Substitutions in a minibinder against a Streptosporangium PadR family transcriptional regulator

Target, the PadR family regulator: MGRRTQELGRFTDVALLVLISLAEGQKHGYRMIQDIEEFSGTSLEPGTLYGALMRLEERGWIEPVTSAERRKPYRITSAGKDMLTGQLATLRRIEQEGARRTGVAWGLG

Starting binder, 94 residues: GKLTEEEVAEILKERFEEFLREYRRDPERAIRNLEKMLDEVEENIKEELSDELDFAINFFDMVVDHFKDKGELDEEVLEEEYKEVKDFIDKILQ

The predicted pose of the binder on its target:
């Protein structure tokens, strides 16, 4: 059985993917795993998501939503939205410079 | 019949370790038993749970949902992920 190469999969920050998922709307953990897989192709294990949720809540970027359900939803906070927006702007600058230096003829962007 | 936070923590630890053993023999029954235990805990909680215990319950719920979605679990990965969760549970049981 082939091992997943860590060189490729390590470019994607799980915390960023979680914030993107919650920017669309509050949801519980497994819905985040499904959503992230759909939009990014990244498959997350439960413990990886769990660790990201703890770190994000500790930083104040997400918060739990009071619910009668056992599966507690989370939502992105305004601080989390600000951080996400800043990170997306940075990623766009990195993508633009990378394309310029490699001579990739996107032409689109 | 209500459970204290310490009683919940003990149930979660014992039942998950039992789940890991049972999963090797009968994955689908192990998942059903884990889900039933989570339901019973929820129905019988006496008080609001600490953040640590809430995170532990969320982890176990995600394990159940992961199995229902993918049909299997990676036992080695699961055991590694549980170590961190176990540390949170153990803080309550100190």
């Amino acid at each position: 059985m082939g091992r997943r190469t860590q060189e490729l999969g390590r470019f994607t920050d799980v915390a960023l993917l979680v914030l993107i998922s919650l920017a669309e709307g509050q949801k519980h953990g497994y819905r985040m795993i499904q959503d992230i897989e759909e939009f990014s192709g990244t498959s997350l294990e439960p413990g990886t998501l769990y660790g990201a949720l703890m770190r994000l809540e500790e930083r104040g970027w997400i918060e739990p939503v009071t619910s009668a359900e056992r599966r507690k939803p989370y939502r992105i906070t305004s601080a989390g939205k600000d951080m996400l927006t800043g990170q997306l702007a940075t990623l766009r600058r990195i993508e633009q410079e990378g394309a310029r230096r490699t001579g990739v003829a996107w032409g689109l962007g | 019949g209500k459970l204290t936070e310490e009683e919940v923590a003990e149930i979660l630890k014992e039942r998950f370790e039992e789940f890991l053993r049972e999963y090797r023999r009968d994955p689908e029954r192990a998942i059903r038993n884990l889900e039933k235990m989570l339901d019973e805990v929820e129905e019988n909680i006496k008080e609001e749970l600490s953040d640590e215990l809430d995170f532990a319950i969320n982890f176990f719920d995600m394990v159940v949902d992961h199995f229902k979605d993918k049909g299997e679990l990676d036992e080695e990965v699961l055991e590694e992920e549980y170590k961190e969760v176990k540390d949170f549970i153990d803080k309550i049981l100190q």

The site has a largely uncharged centre, formed by target Y30, P46, G47, L49, Y50 and M54, which meets binder helices 3 and 4. Around it lie the target's acidic E37, E45 and E57 and its basic loop of R70, R71 and K72, which faces binder helices 2 and 3. All structures and binding effects here are computed, not measured. Each round modifies the best design so far, called the incumbent, and is compared with it.

1. Together, E42I and E81L reduce predicted binding. In the incumbent, binder E42 on helix 2 forms a salt bridge and a backbone hydrogen bond with target R70, while binder E81 on helix 4 hydrogen-bonds to the backbone of target G47. Neither aliphatic replacement can make such bonds, but the variant has no reliable pose and the two effects cannot be separated. Both substitutions are dropped.

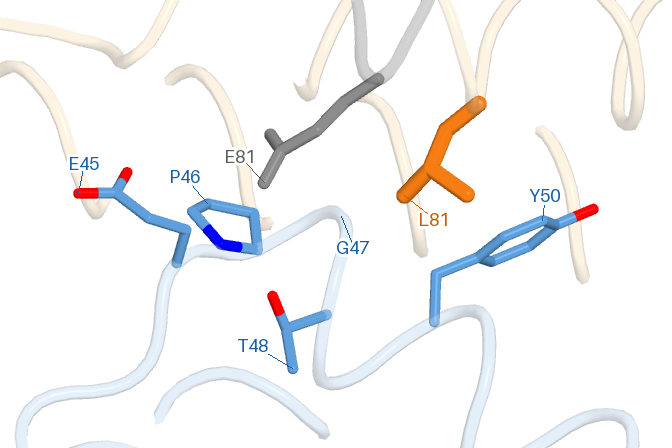
E81L near target E45, G47 and T48, with the old side chain in gray, the new one in orange and target residues in blue. Throughout, dashed lines are the polar contacts of just the one model drawn; a bond that most other predictions lack is treated as absent in the text.

2. When H66R is put into helix 3, predicted affinity falls. Binder H66 rests against target Y30 and P46. The longer, charged arginine may be hard to accommodate in this design, although the modelled complex is too uncertain to show why. The starting design remains the incumbent.

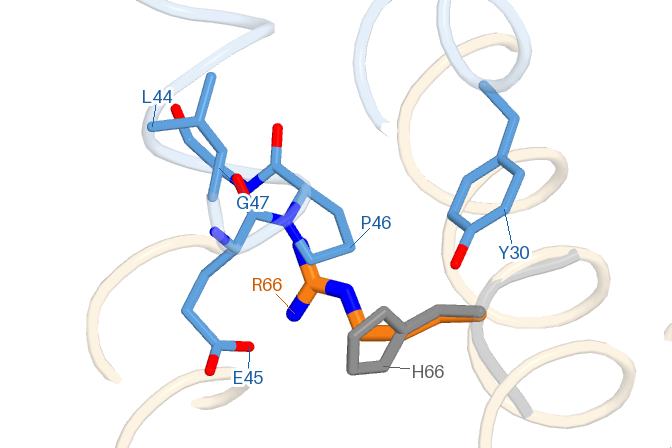
H66R, laid onto the earlier design's pose, with target Y30, E45 and P46.

3. The substitution is F55R, and predicted affinity is greatly improved. Binder F55, on helix 3, lies against target Y50, L53, M54 and E57. Arginine keeps contact with Y50 and M54 and forms a salt bridge with E57, so it probably suits a spot where nonpolar surface meets an acid. Elsewhere, binder D61 gains a salt bridge with target R71, and binder M62 and V63 reach target Y30 and P46, respectively, while binder E42 loses its backbone hydrogen bond. F55R is carried forward.

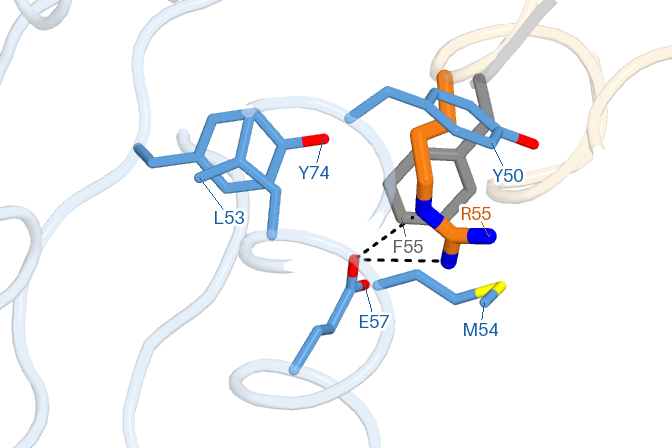
F55R with target Y50, M54 and E57.

4. In the V85L variant, predicted binding is sharply diminished. Binder V85, on helix 4, sits against target Y50. Leucine, although larger, only grazes that ring, and binder R55 loses contact with target M54. The compact, branched shape of valine seems to fit better here, and it is retained.

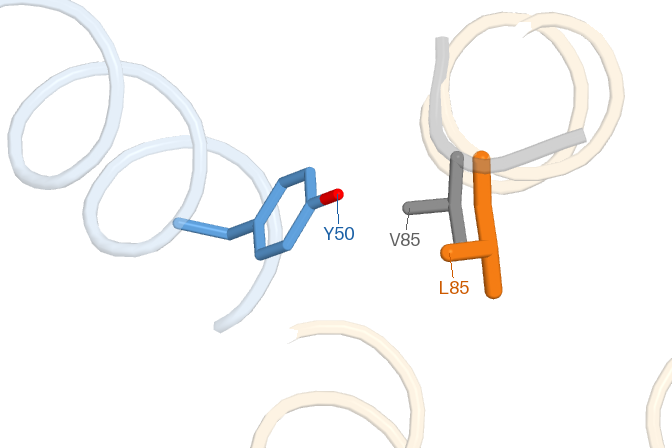
V85L beside target Y50.

5. The V77R substitution leaves predicted affinity about the same. Valine and arginine at this helix 4 position both touch target E45. No salt bridge forms despite the opposite charges, which may explain the lack of benefit. The incumbent keeps V77.

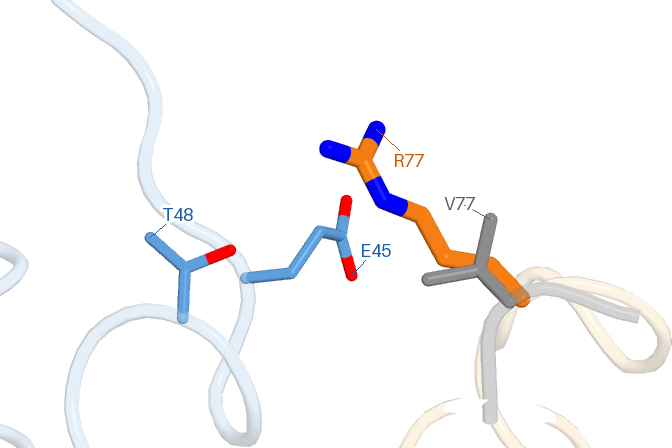
V77R with target E45 and T48.

6. For predicted binding, F59Y with K70L is strongly detrimental. On helix 3, binder F59 covers target P46, G47 and Y50, and binder K70 pairs with target E37. Tyrosine brings a hydroxyl to a largely nonpolar contact, while leucine removes the charge needed for the salt bridge. Either could be responsible, and no dependable pose is available to distinguish them. Neither is kept.

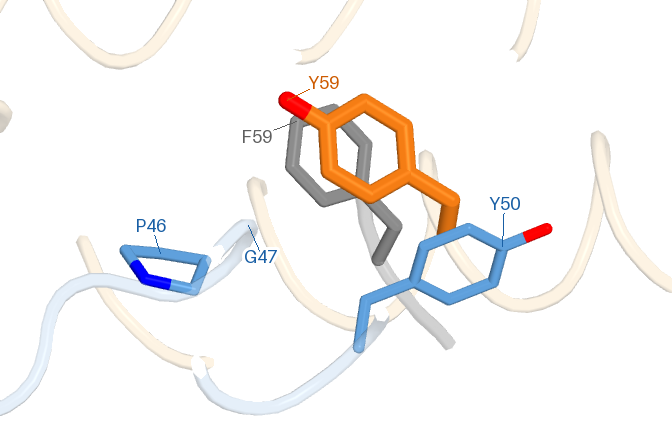
F59Y with target P46, G47 and Y50.

7. The joint effect of I57V and D69R is to reduce predicted binding severely. Binder I57 leans on target R70, and binder D69, further along helix 3, hydrogen-bonds to target Y30. The variant cannot be placed with confidence. Shortening the first side chain or replacing the second, a hydrogen-bond acceptor, with a bulky cation could each plausibly do harm. The incumbent stands.

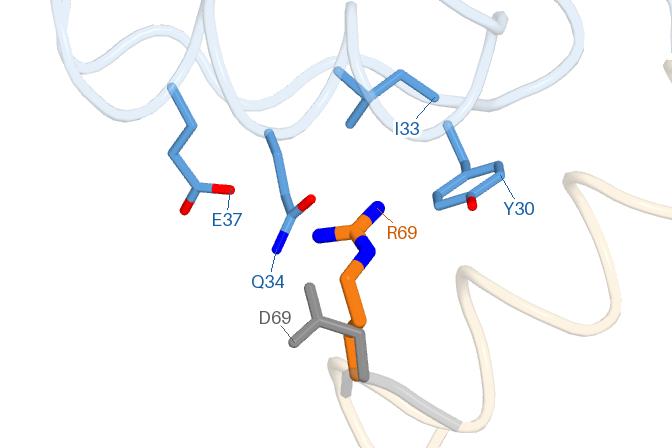
D69R with target Y30, Q34 and E37.

8. When E81R is introduced, predicted affinity falls steeply. Binder E81 lies close to the like-charged target E45 and, in this incumbent, hydrogen-bonds to the backbone of target G47 and T48. Arginine removes the like-charge pairing but bonds only to G47, and binder R55 loses contact with target M54. The fit of a carboxylate against this backbone may matter more than the nearby repulsion. E81 stays.

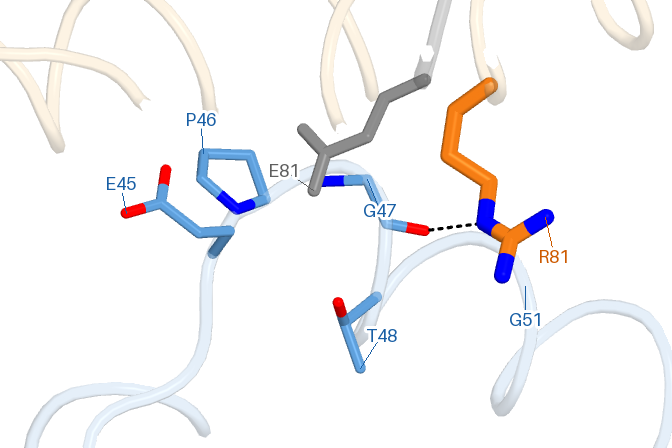
E81R with target E45, G47 and T48.

9. The substitution is again H66R, now alongside R55, and predicted affinity is improved. Where histidine lay against target Y30 and P46, arginine touches and hydrogen-bonds to Y30, bonds to the backbone of target L44 and forms a salt bridge with target E45. Binder V63 loses contact with target P46. Only F55R distinguishes this variant from that of round 2, so R55 may settle the binder in a position where R66 can reach these partners. H66R is carried forward.

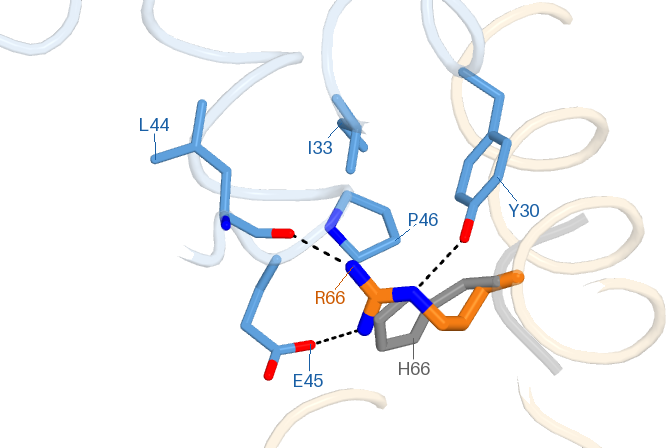
H66R with target Y30, L44 and E45.

10. In the variant with F59W and F88N, predicted binding is enhanced. Binder W59 keeps the contacts with target P46 and Y50 but not G47. On helix 4, binder N88 exchanges phenylalanine's packing against target Y50 and M54 for a hydrogen bond to Y50. Target R71 gains a salt bridge with binder E35, though it also comes near the like-charged binder K68. The broader ring, the new hydrogen bond or both may account for the gain, and both substitutions join the incumbent.

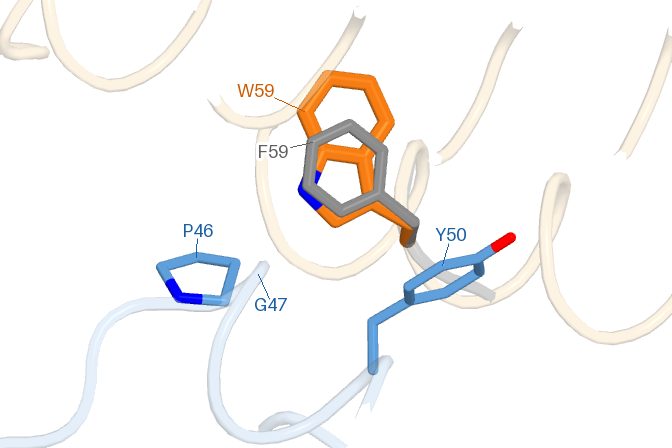
F59W with target P46, G47 and Y50.

11. The L38Y and M62V substitutions severely compromise predicted affinity. Binder L38, on helix 2, touches target R70, while binder M62, on helix 3, nestles among target G29, Y30, P46, L49 and Y50. Valine may be too short to fill that hollow, or tyrosine may crowd the basic loop. With no trustworthy pose the cause remains open, and both are discarded.

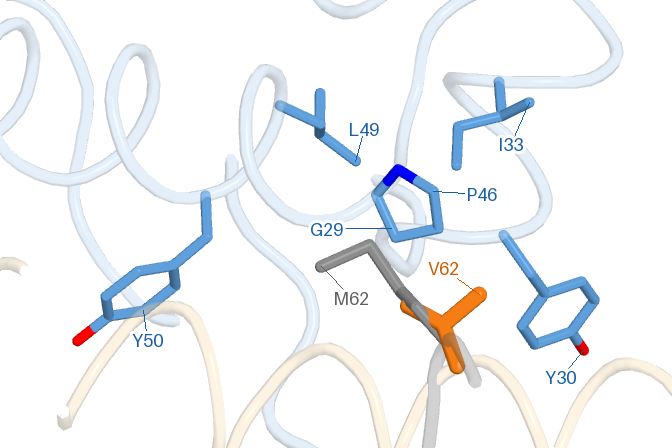
M62V with target G29, Y30, P46, L49 and Y50.

12. For predicted binding, D65E is detrimental. Binder D65, on helix 3, touches target Y30 and forms a salt bridge with target R71, whereas glutamate keeps only the Y30 contact. Binder E35, D61 and M62 also lose contacts with target R71, R70 and Y50, respectively. New contacts from binder E48 to target K72 and binder D51 to target E57 apparently do not compensate. Since the charge is unchanged, side-chain length is the likely cause. D65 is retained.

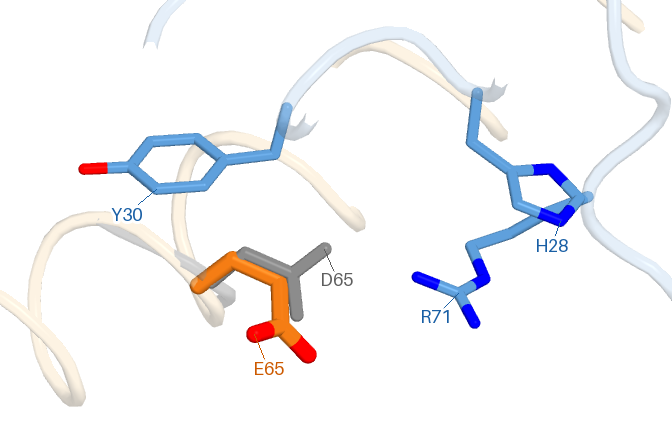
D65E with target H28, Y30 and R71.

13. What M62R does is greatly reduce predicted binding. Methionine's flexible, uncharged chain occupies the hollow lined by target Y30, P46, L49 and Y50. Arginine would probably bury a charge there without a partner, though the variant yields no reliable pose to confirm this. The incumbent keeps M62.

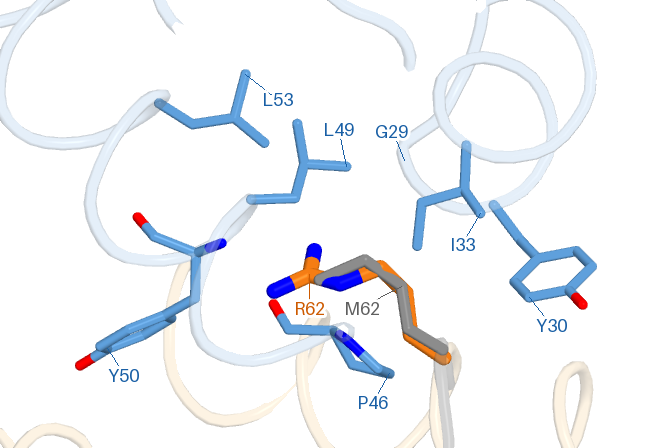
M62R, laid onto the earlier design's pose, with target Y30, P46, L49 and Y50.

14. When W59V is put into the binder, predicted affinity drops sharply. Tryptophan lies against target P46 and Y50, whereas valine scarcely reaches them or G47. Binder R66 also loses its hydrogen bond to target Y30, and binder I57 parts from target R70, although binder D65 and E81 gain packing against target R71 and P46, respectively. A large side chain appears necessary to span this gap, and W59 stays.

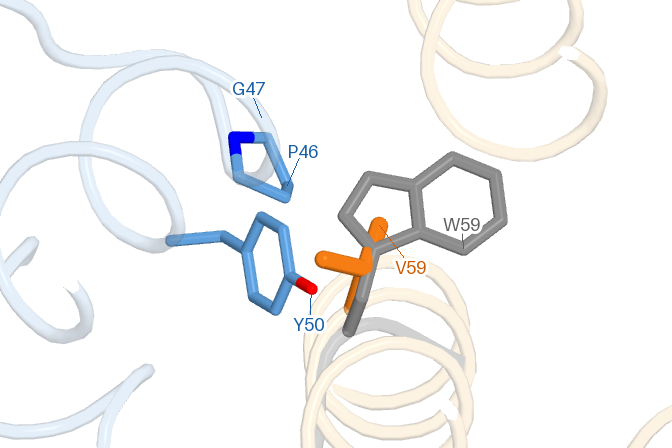
W59V with target P46, G47 and Y50.

15. The substitutions are L38I and E81D, and predicted affinity is roughly maintained. Binder I38 still touches target R70. Binder D81 stays against target G47 but loses both the backbone hydrogen bond and the close approach to target E45, changes that may offset each other. Binder R66 gains contact with target P46, while binder I57 loses contact with target R70. The incumbent is unchanged.

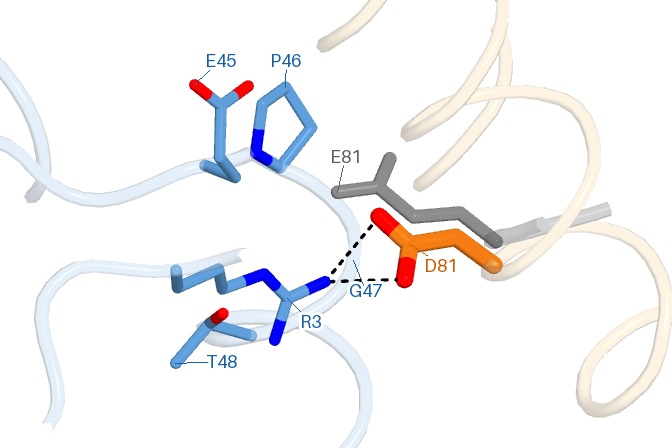
E81D with target E45, G47 and T48.

16. For predicted binding, E42Q is essentially neutral. In the incumbent, binder E42 touches target R70 but no longer forms a salt bridge with it, so its charge is probably dispensable. Glutamine preserves the contact and adds a hydrogen bond to the backbone of target A68, without evident benefit. It is not adopted.

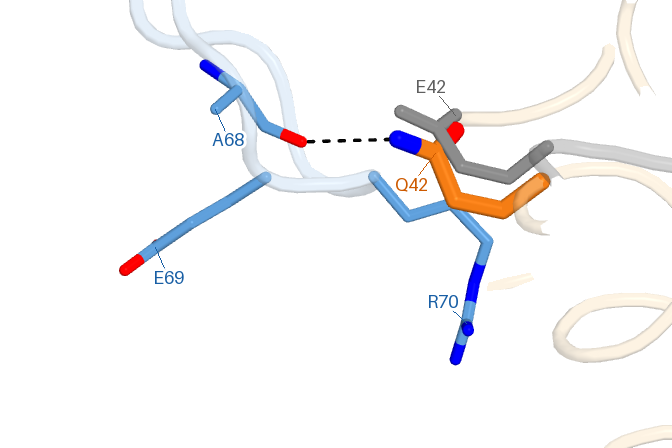
E42Q with target A68, E69 and R70.

The best design carries F55R, F59W, H66R and F88N. Its interface is modelled with confidence, and it is predicted to bind far better than the starting design.

Final binder: GKLTEEEVAEILKERFEEFLREYRRDPERAIRNLEKMLDEVEENIKEELSDELDRAINWFDMVVDRFKDKGELDEEVLEEEYKEVKDNIDKILQ

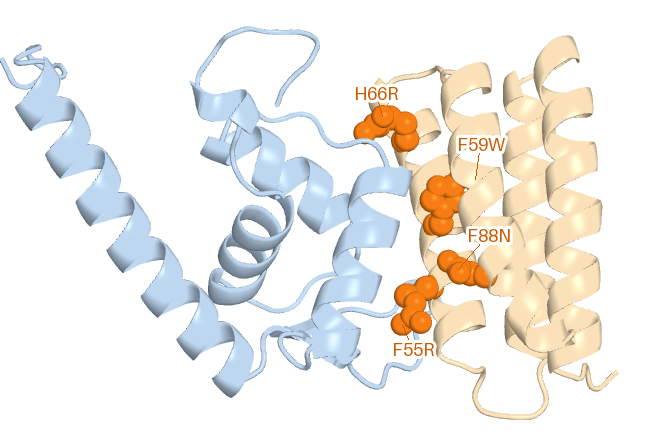
The final complex, with the target in pale blue, the binder in pale orange and side chains that differ from the start as orange spheres.

Against this target, the predictions favor a closely fitted nonpolar centre on binder helices 3 and 4: methionine at 62, a large aromatic such as tryptophan at 59, and valine at 85, all touching target Y50. Asparagine at binder 88 can hydrogen-bond to the same tyrosine, though its benefit is seen only together with W59. At the edges, they favor arginine at binder 55, facing target E57, and, once that is present, arginine at binder 66, facing target E45. The target's basic loop is met by binder E35, D39, D54, D61 and D65, with aspartate preferred over glutamate at 65. An acid is also favored at binder 81, beside target G47.

The predictions disfavor arginine at binder 62 or 81, valine at 59 and leucine at 85, while tolerating R77, Q42 and the pair I38 and D81. Binder D69 and K70 are reasonable to preserve, although each is replaced only alongside another substitution. A nearby opposite charge is not enough to justify adding a charged residue: the arginines that improve predicted binding form salt bridges while also resting against a target tyrosine.